# A nanobody against the B5 domain of a Brucella phenylalanine-tRNA ligase

The target is the B5 domain of the phenylalanine-tRNA ligase beta subunit from Brucella abortus biovar 1, part of the enzyme that loads phenylalanine onto its tRNA.

Target sequence: HTARVIDFPVTEVKRLTGLDVSYEDAFDILKRLGFGVEGDGKTIRATVPSWRGDVEGKADLVEEVMRIHGINRIDP

Starting nanobody (VHH): QVQLQESGGGLVQAGGSLRLSCTTSGRTSGIAIVSWFRQAPGEEREFVGAIMAKSGFTYYADSVKGRFTISRDNAKNTFYLQMNSLKTEDTAVYYCAAMVYPSEYSDDLYSYWGQGTQVTVSS

A model of the two together, with the target as the first chain:
Amino acid sequence: HTARVIDFPVTEVKRLTGLDVSYEDAFDILKRLGFGVEGDGKTIRATVPSWRGDVEGKADLVEEVMRIHGINRIDP
Amino acid sequence: QVQLQESGGGLVQAGGSLRLSCTTSGRTSGIAIVSWFRQAPGEEREFVGAIMAKSGFTYYADSVKGRFTISRDNAKNTFYLQMNSLKTEDTAVYYCAAMVYPSEYSDDLYSYWGQGTQVTVSS
């Protein structure tokens, strides 16, 4: 099995979708979700976990970050 | 090559409701995200909300959360912005935008924008 790797430019995503998340937060979110993460402060190279066949491209990473970012902003 | 056209704008009284439509055409199979933005005169463009075409997941700006709802047609060619409990502060030109994979071999997302539709909320 070849692991899927997606280049995720965090600043471009904010520009295009209005998602207001820092590079650091996006990196931490993906890491906690089981992605392999490395990056340069602008683009995260995300390695998709083997159990996440539904994650195919940049838009899917935007969705993952938005889901967790939304939860983190809500205090119970 | 994706074309977007907004419709449904108009004049409405505060507290009222209005539904905007974003009709997409062209190579629509690559649309990954549809977003709504708005811009009032003399202000910067403001994000309103987005829908993920594949999953249907929606996300909204805090200023409209609970009042606005984004949905899509079962045929996937039209996206809607339902605006309820409208306030004068919601007066703006509303734009839809699509983030599109230009081919199944590309990891890039290209953005395409509509021309905008005016929404005016009177007191």

Numbering runs sequentially along each chain, without an antibody scheme. The target site is mostly helical. One stretch carries E12, R15, L16 and T17 and turns into a loop at G18. Another runs from loop residues D54, E56 and G57 into a helix bearing K58, A59, D60, V62, E63, M66 and R67, with R73 further along.

At the start, the binder's CDR2 lies against target E63, M66 and R67, and its K54 forms salt bridges with target E56 and D60. CDR3 meets target L16, K58 and A59, while framework F47 rests on target T17 and G18. All the structures and outcomes here are computed predictions, judged at the interface, and none has been measured. Each variant is made from the best design so far, which I call the parent.

## CDR2 and CDR3 along the target helices

If I had to sum up the predicted effect of S55K in a word, it'd be worse. Binder S55 hydrogen-bonds to target E63, and a lysine might seem a natural partner for that acid. But the variant cannot be placed reliably on the target, so I can only guess that lysine is too long for the spot. Serine stays.

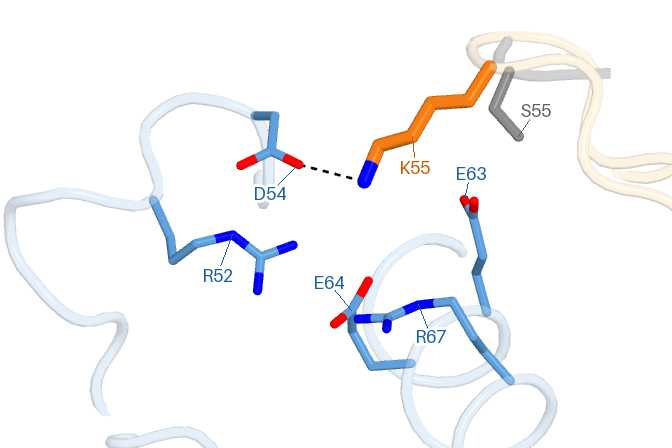
S55K near target D54, E63 and R67, with the old side chain in gray, the new one in orange and target residues in blue. These views use one predicted model apiece and draw its polar contacts as dashes; only those that persist from model to model count as bonds in the text.

By the model's reckoning, the Y59F+M99F variant is a stronger binder than the parent. Without its hydroxyl, binder residue 59 stays on target M66 and trades L19 for T17. Binder F99 covers target R15 as well as L16, which the methionine already reached. A flat ring plausibly suits the surface formed by a leucine and an arginine's long stem, though this variant cannot divide the credit. Both edits go forward.

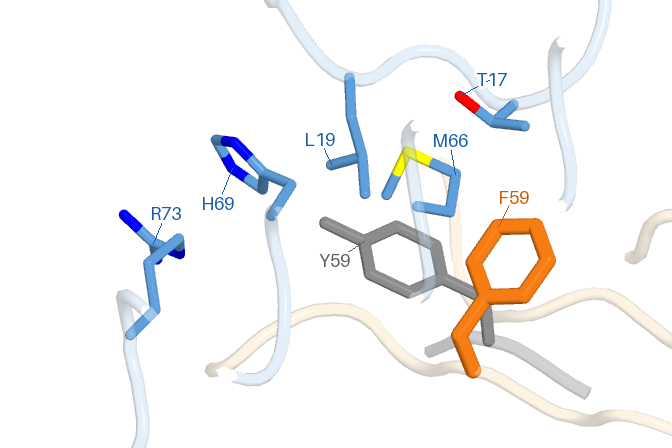
Y59F with target T17, L19 and M66.

Consider M52Y+Y101W, which is predicted to worsen binding greatly. In the parent, M52 lies against target A59 and E63, and Y101 hydrogen-bonds to the target backbone at K58 and A59. Both replacements are bulkier, and tryptophan lacks the tyrosine hydroxyl, but there is no dependable model of the complex to show what matters. Neither is kept.

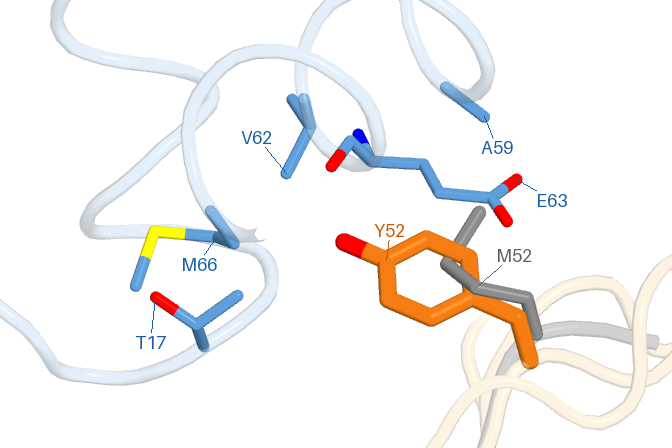
M52Y with target A59, V62, E63 and M66.

If you make D107Y in this binder, computed binding goes down. Binder D107 has a backbone hydrogen bond to target K58, whereas the tyrosine leans on target E56 and G57. I suspect that a negative charge near the lysine is worth more than this new packing. The parent keeps its aspartate.

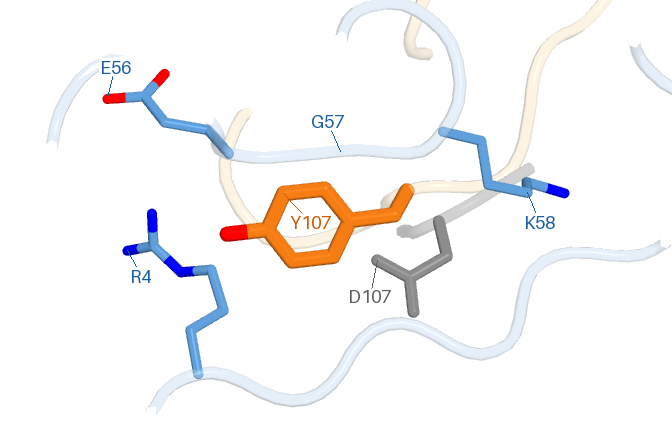
D107Y with target E56, G57 and K58.

Where S55H+F57W is made, predicted affinity slips. Histidine preserves the serine's hydrogen bond to target E63, and tryptophan adds another. However, binder W57 touches only target E63 and R67, where F57 also reached M66, and binder M52 comes off target A59. The extra polar contact may not repay the lost nonpolar packing, and the pair is dropped.

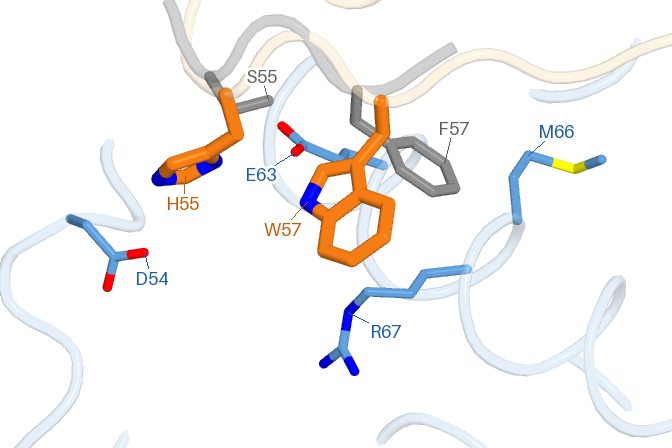
S55H+F57W with target E63, M66 and R67.

In a word, the prediction for D107E is neutral. The backbone hydrogen bond to target K58 disappears, and the longer glutamate only grazes that residue. Set beside the tyrosine result, this suggests that being acidic matters more here than making that particular bond. With nothing gained, D107 remains.

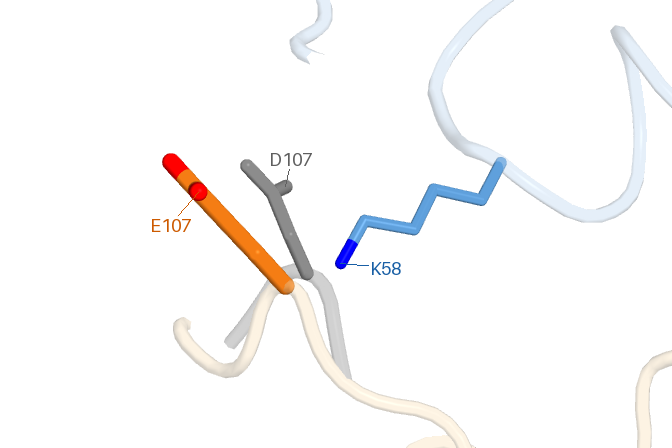
D107E beside target K58.

## CDR1 and CDR2, from target L16 to E63

The I33L+S35R variant is modelled as a far weaker binder than the parent. Binder I33 touches target L16 and A59, and leucine keeps only L16. Arginine retains the serine's hydrogen bond to the target L16 backbone and adds one to the R15 backbone, while binder F47 loses target L19. Fitting a large charged group into a serine's space could be costly, but the two edits are confounded here. The parent stands.

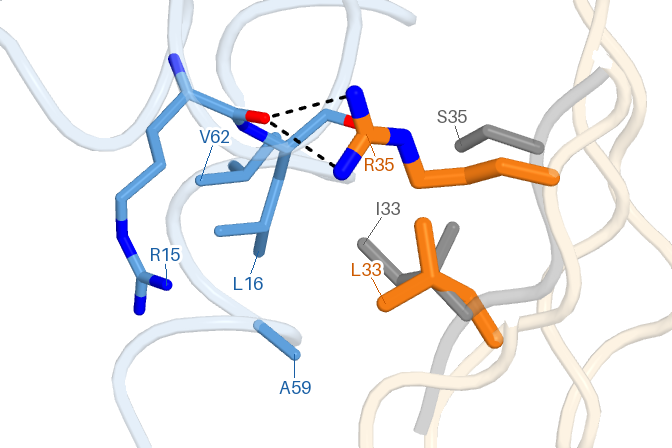
I33L+S35R with target R15, L16, A59 and V62.

Take M52F+F57R, which is expected to improve binding. Binder F52 sits on target V62 and E63, where methionine met A59 and E63. Binder R57 gives up the old ring's packing on target M66 and R67 but forms a salt bridge with E63, at the price of lying near the positive R67. Binder F59 also gains target R67 and loses T17, and F47 loses target L19. The new ring, the charge pair or both could explain the gain, and both edits join the parent.

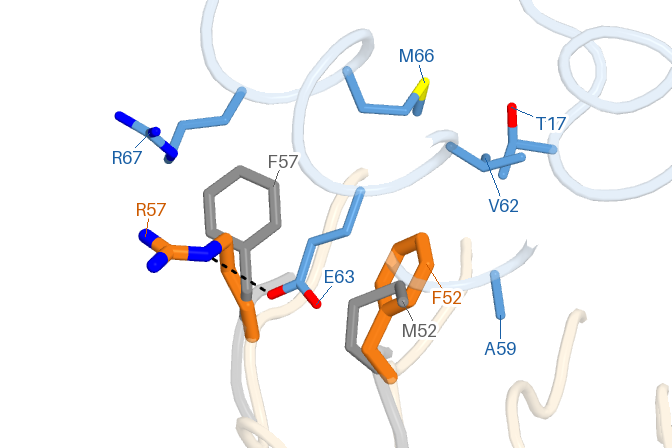
M52F+F57R with target A59, V62, E63, M66 and R67.

## The loops around target R15, L16 and K58

Make F59T+F99L+D107I, and predicted binding falls a long way. In the parent, F59 spans target E63, M66 and R67, F99 covers target R15 and L16, and D107 has both a hydrogen bond and a salt bridge to target K58. Two rings and a charge go at once, and no trustworthy bound arrangement emerges, so I cannot apportion the damage. All three edits are discarded.

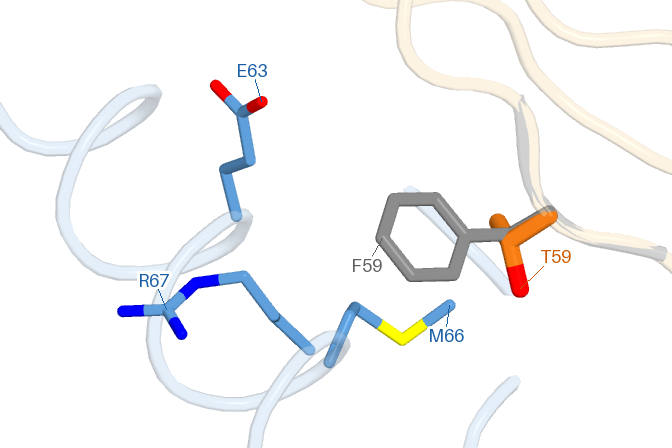
F59T, laid onto the parent's pose, with target E63, M66 and R67.

With L109E, modelled affinity drops steeply. Binder L109 rests against target K58 and A59 and makes a backbone hydrogen bond to target R15. Glutamate instead bonds to the backbone of K58 and A59, and binder Y101 loses its own bonds there. The new charge also lies close to target E12. Repulsion and the burial of a carboxylate are both likely costs, and leucine is retained.

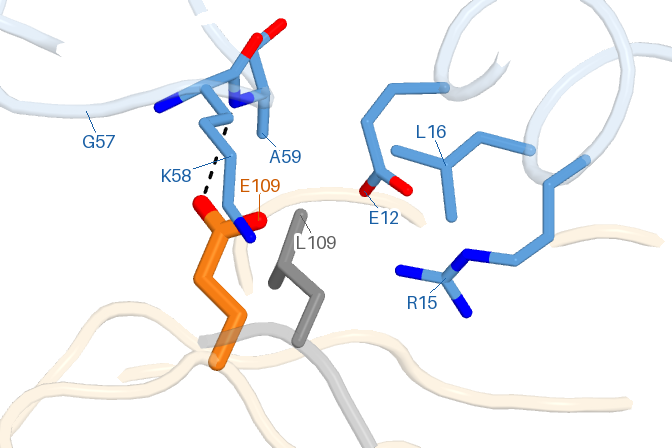
L109E with target E12, R15, K58 and A59.

My short summary of the prediction for F99M+Y101W is much worse. Back as methionine, binder residue 99 holds target L16 but lets go of R15. Binder W101 touches target G57 in place of the tyrosine's hydrogen bonds to the K58 and A59 backbone. Either loss could matter, and neither edit is carried on.

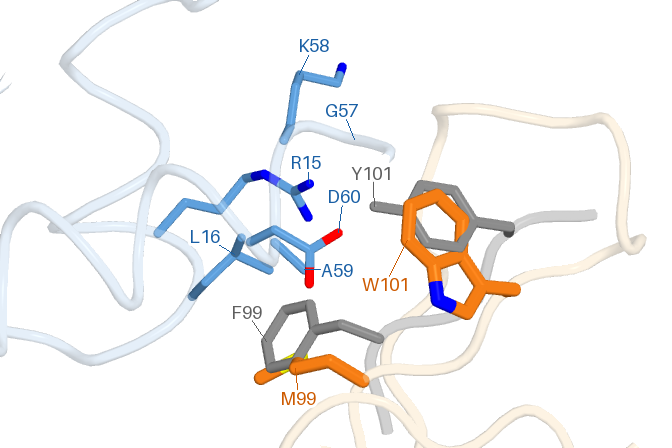
F99M+Y101W with target R15, L16, G57, K58 and A59.

As the model has it, R57Y+L109Y binds far more weakly than the parent. The edits remove the arginine that pairs with target E63 and the leucine that fits against target K58 and A59. The variant's placement is too uncertain to tell what either tyrosine does, and the parent is unchanged.

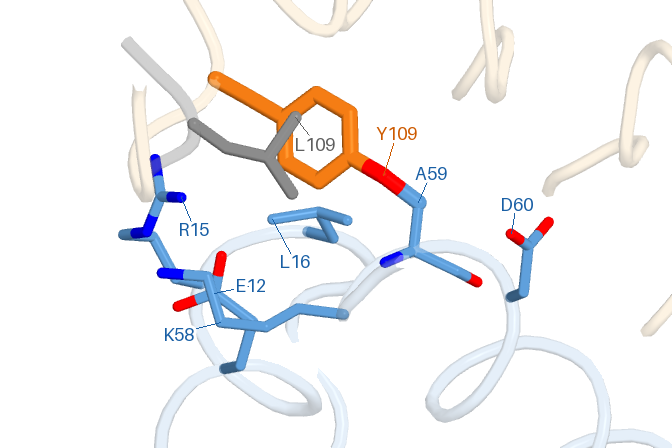
L109Y with target E12, R15, L16, K58 and A59.

Now consider I33L alone, which improves predicted binding. As before, the leucine keeps target L16 and gives up A59, so the contacts do not explain the gain. Perhaps moving the side chain's branch away from the backbone eases the fit. The result points to S35R as the likely trouble in the earlier pair, although the parent has changed since then. L33 is adopted.

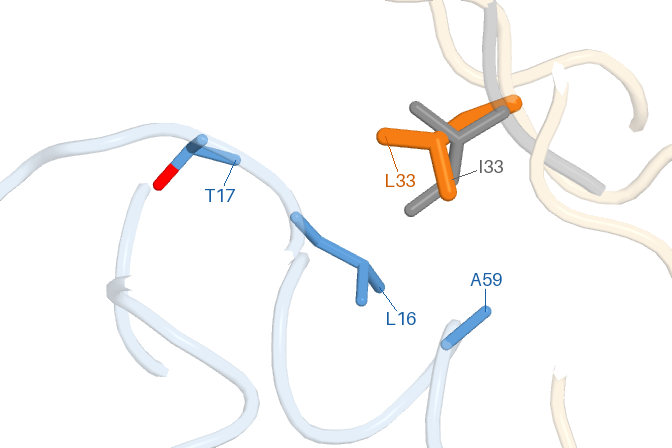
I33L with target L16, T17 and A59.

If you introduce L109F, computed binding goes sharply down. In this parent, L109 touches target L16, K58 and A59 and has its backbone bond to R15. Phenylalanine lies on target R15 and L16, without that bond or the K58 and A59 contacts. It seems that being hydrophobic is not enough and that shape counts too. Leucine stays.

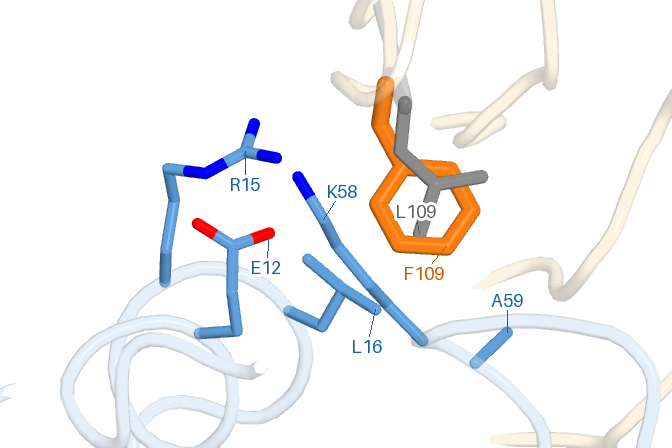
L109F with target R15, L16, K58 and A59.

## The interface rim and the CDR3 contact patch

Where A53L+P102D+Y110E is made, the binder's predicted affinity climbs. None of these positions has a consistent target contact before or after. Binder D107, however, exchanges its backbone hydrogen bond to target K58 for a salt bridge and packs against G57 and K58, while binder Y101 loses its bond to the K58 backbone. The effect may be indirect, through loop shape or overall charge, and no single edit can be credited. All three are carried forward.

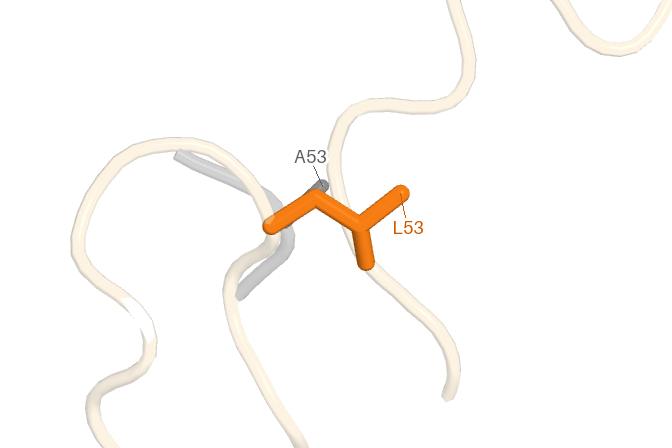
A53L, with no target residue close enough to be drawn.

Summed up briefly, L109Y on its own is predicted to be far worse. Tyrosine contacts target E12, R15 and L16 and hydrogen-bonds to R15, but it abandons the leucine's contact with A59. Other binder residues suffer too: F99 loses target R15, Y101 its bond to the target A59 backbone, and D107 its contact with target G57. I read this as a large ring unsettling the loop. The edit is not kept.

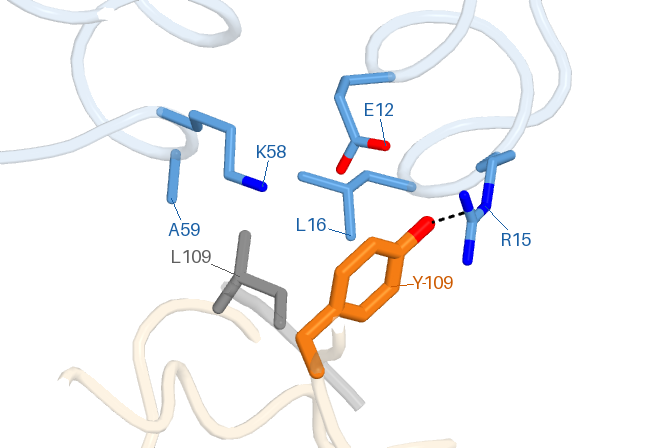
L109Y among target E12, R15, L16, K58 and A59.

The model makes F99I a much weaker binder than the parent. Like methionine, isoleucine reaches target L16 but misses R15. Binder L33 also loses target L16 and F47 loses target G18, and new contacts elsewhere, such as binder F52 on target M66, evidently do not compensate. This single edit supports the idea that the ring's reach matters, and F99 stays.

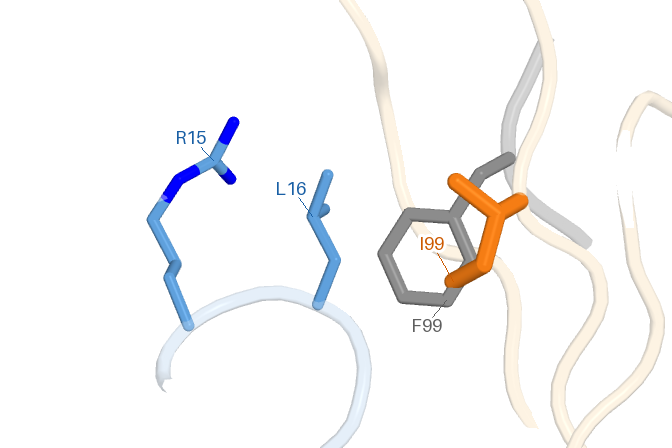
F99I with target R15 and L16.

Consider S111K, which leaves predicted binding about where it was. Serine and lysine alike only brush target R15, so this binder position is probably peripheral enough to tolerate the added charge. The parent keeps serine.

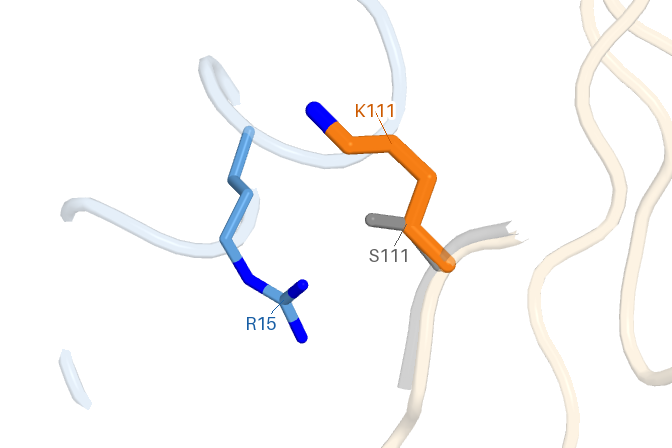
S111K beside target R15.

## The whole interface

The best design overall is the one made by A53L+P102D+Y110E. Relative to the start it carries I33L+M52F+A53L+F57R+Y59F+M99F+P102D+Y110E. It is predicted to bind far better than the starting nanobody, and its interface is modelled with confidence.

Final sequence: QVQLQESGGGLVQAGGSLRLSCTTSGRTSGIALVSWFRQAPGEEREFVGAIFLKSGRTFYADSVKGRFTISRDNAKNTFYLQMNSLKTEDTAVYYCAAFVYDSEYSDDLESYWGQGTQVTVSS

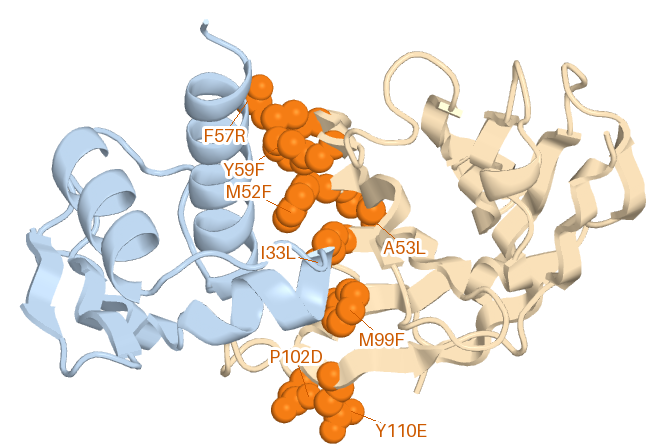
The final complex, with the target in pale blue, the binder in pale orange and the side chains that differ from the start as orange spheres.

The predictions favor closely fitted nonpolar side chains around target R15, L16 and A59. Single edits give the clearest evidence here, supporting leucine at binder position 33, phenylalanine at 99 and leucine at 109. Beside them, binder S35 and Y101 hydrogen-bond to the target backbone. Variants that enlarge either fare much worse, though always with a second edit present.

Along target V62 to R67, the favored binder has phenylalanines at 52 and 59, with S55 and R57 engaging target E63. The support for F52, R57 and F59 comes from combined edits. Near target K58, the predictions prefer an acid at binder position 107, with aspartate and glutamate about equal. Further salt bridges join binder K54 to target E56 and D60, binder D62 to target R73, and binder D108 to target K58, but no variant tests them.

The predictions argue against an acid or an aromatic ring at binder position 109, an aliphatic side chain at 99, tyrosine at 107, lysine at 55 and probably arginine at 35. They also counsel against choosing an edit just for a new hydrogen bond, since several variants gain one while disturbing their neighbours and are expected to bind more weakly.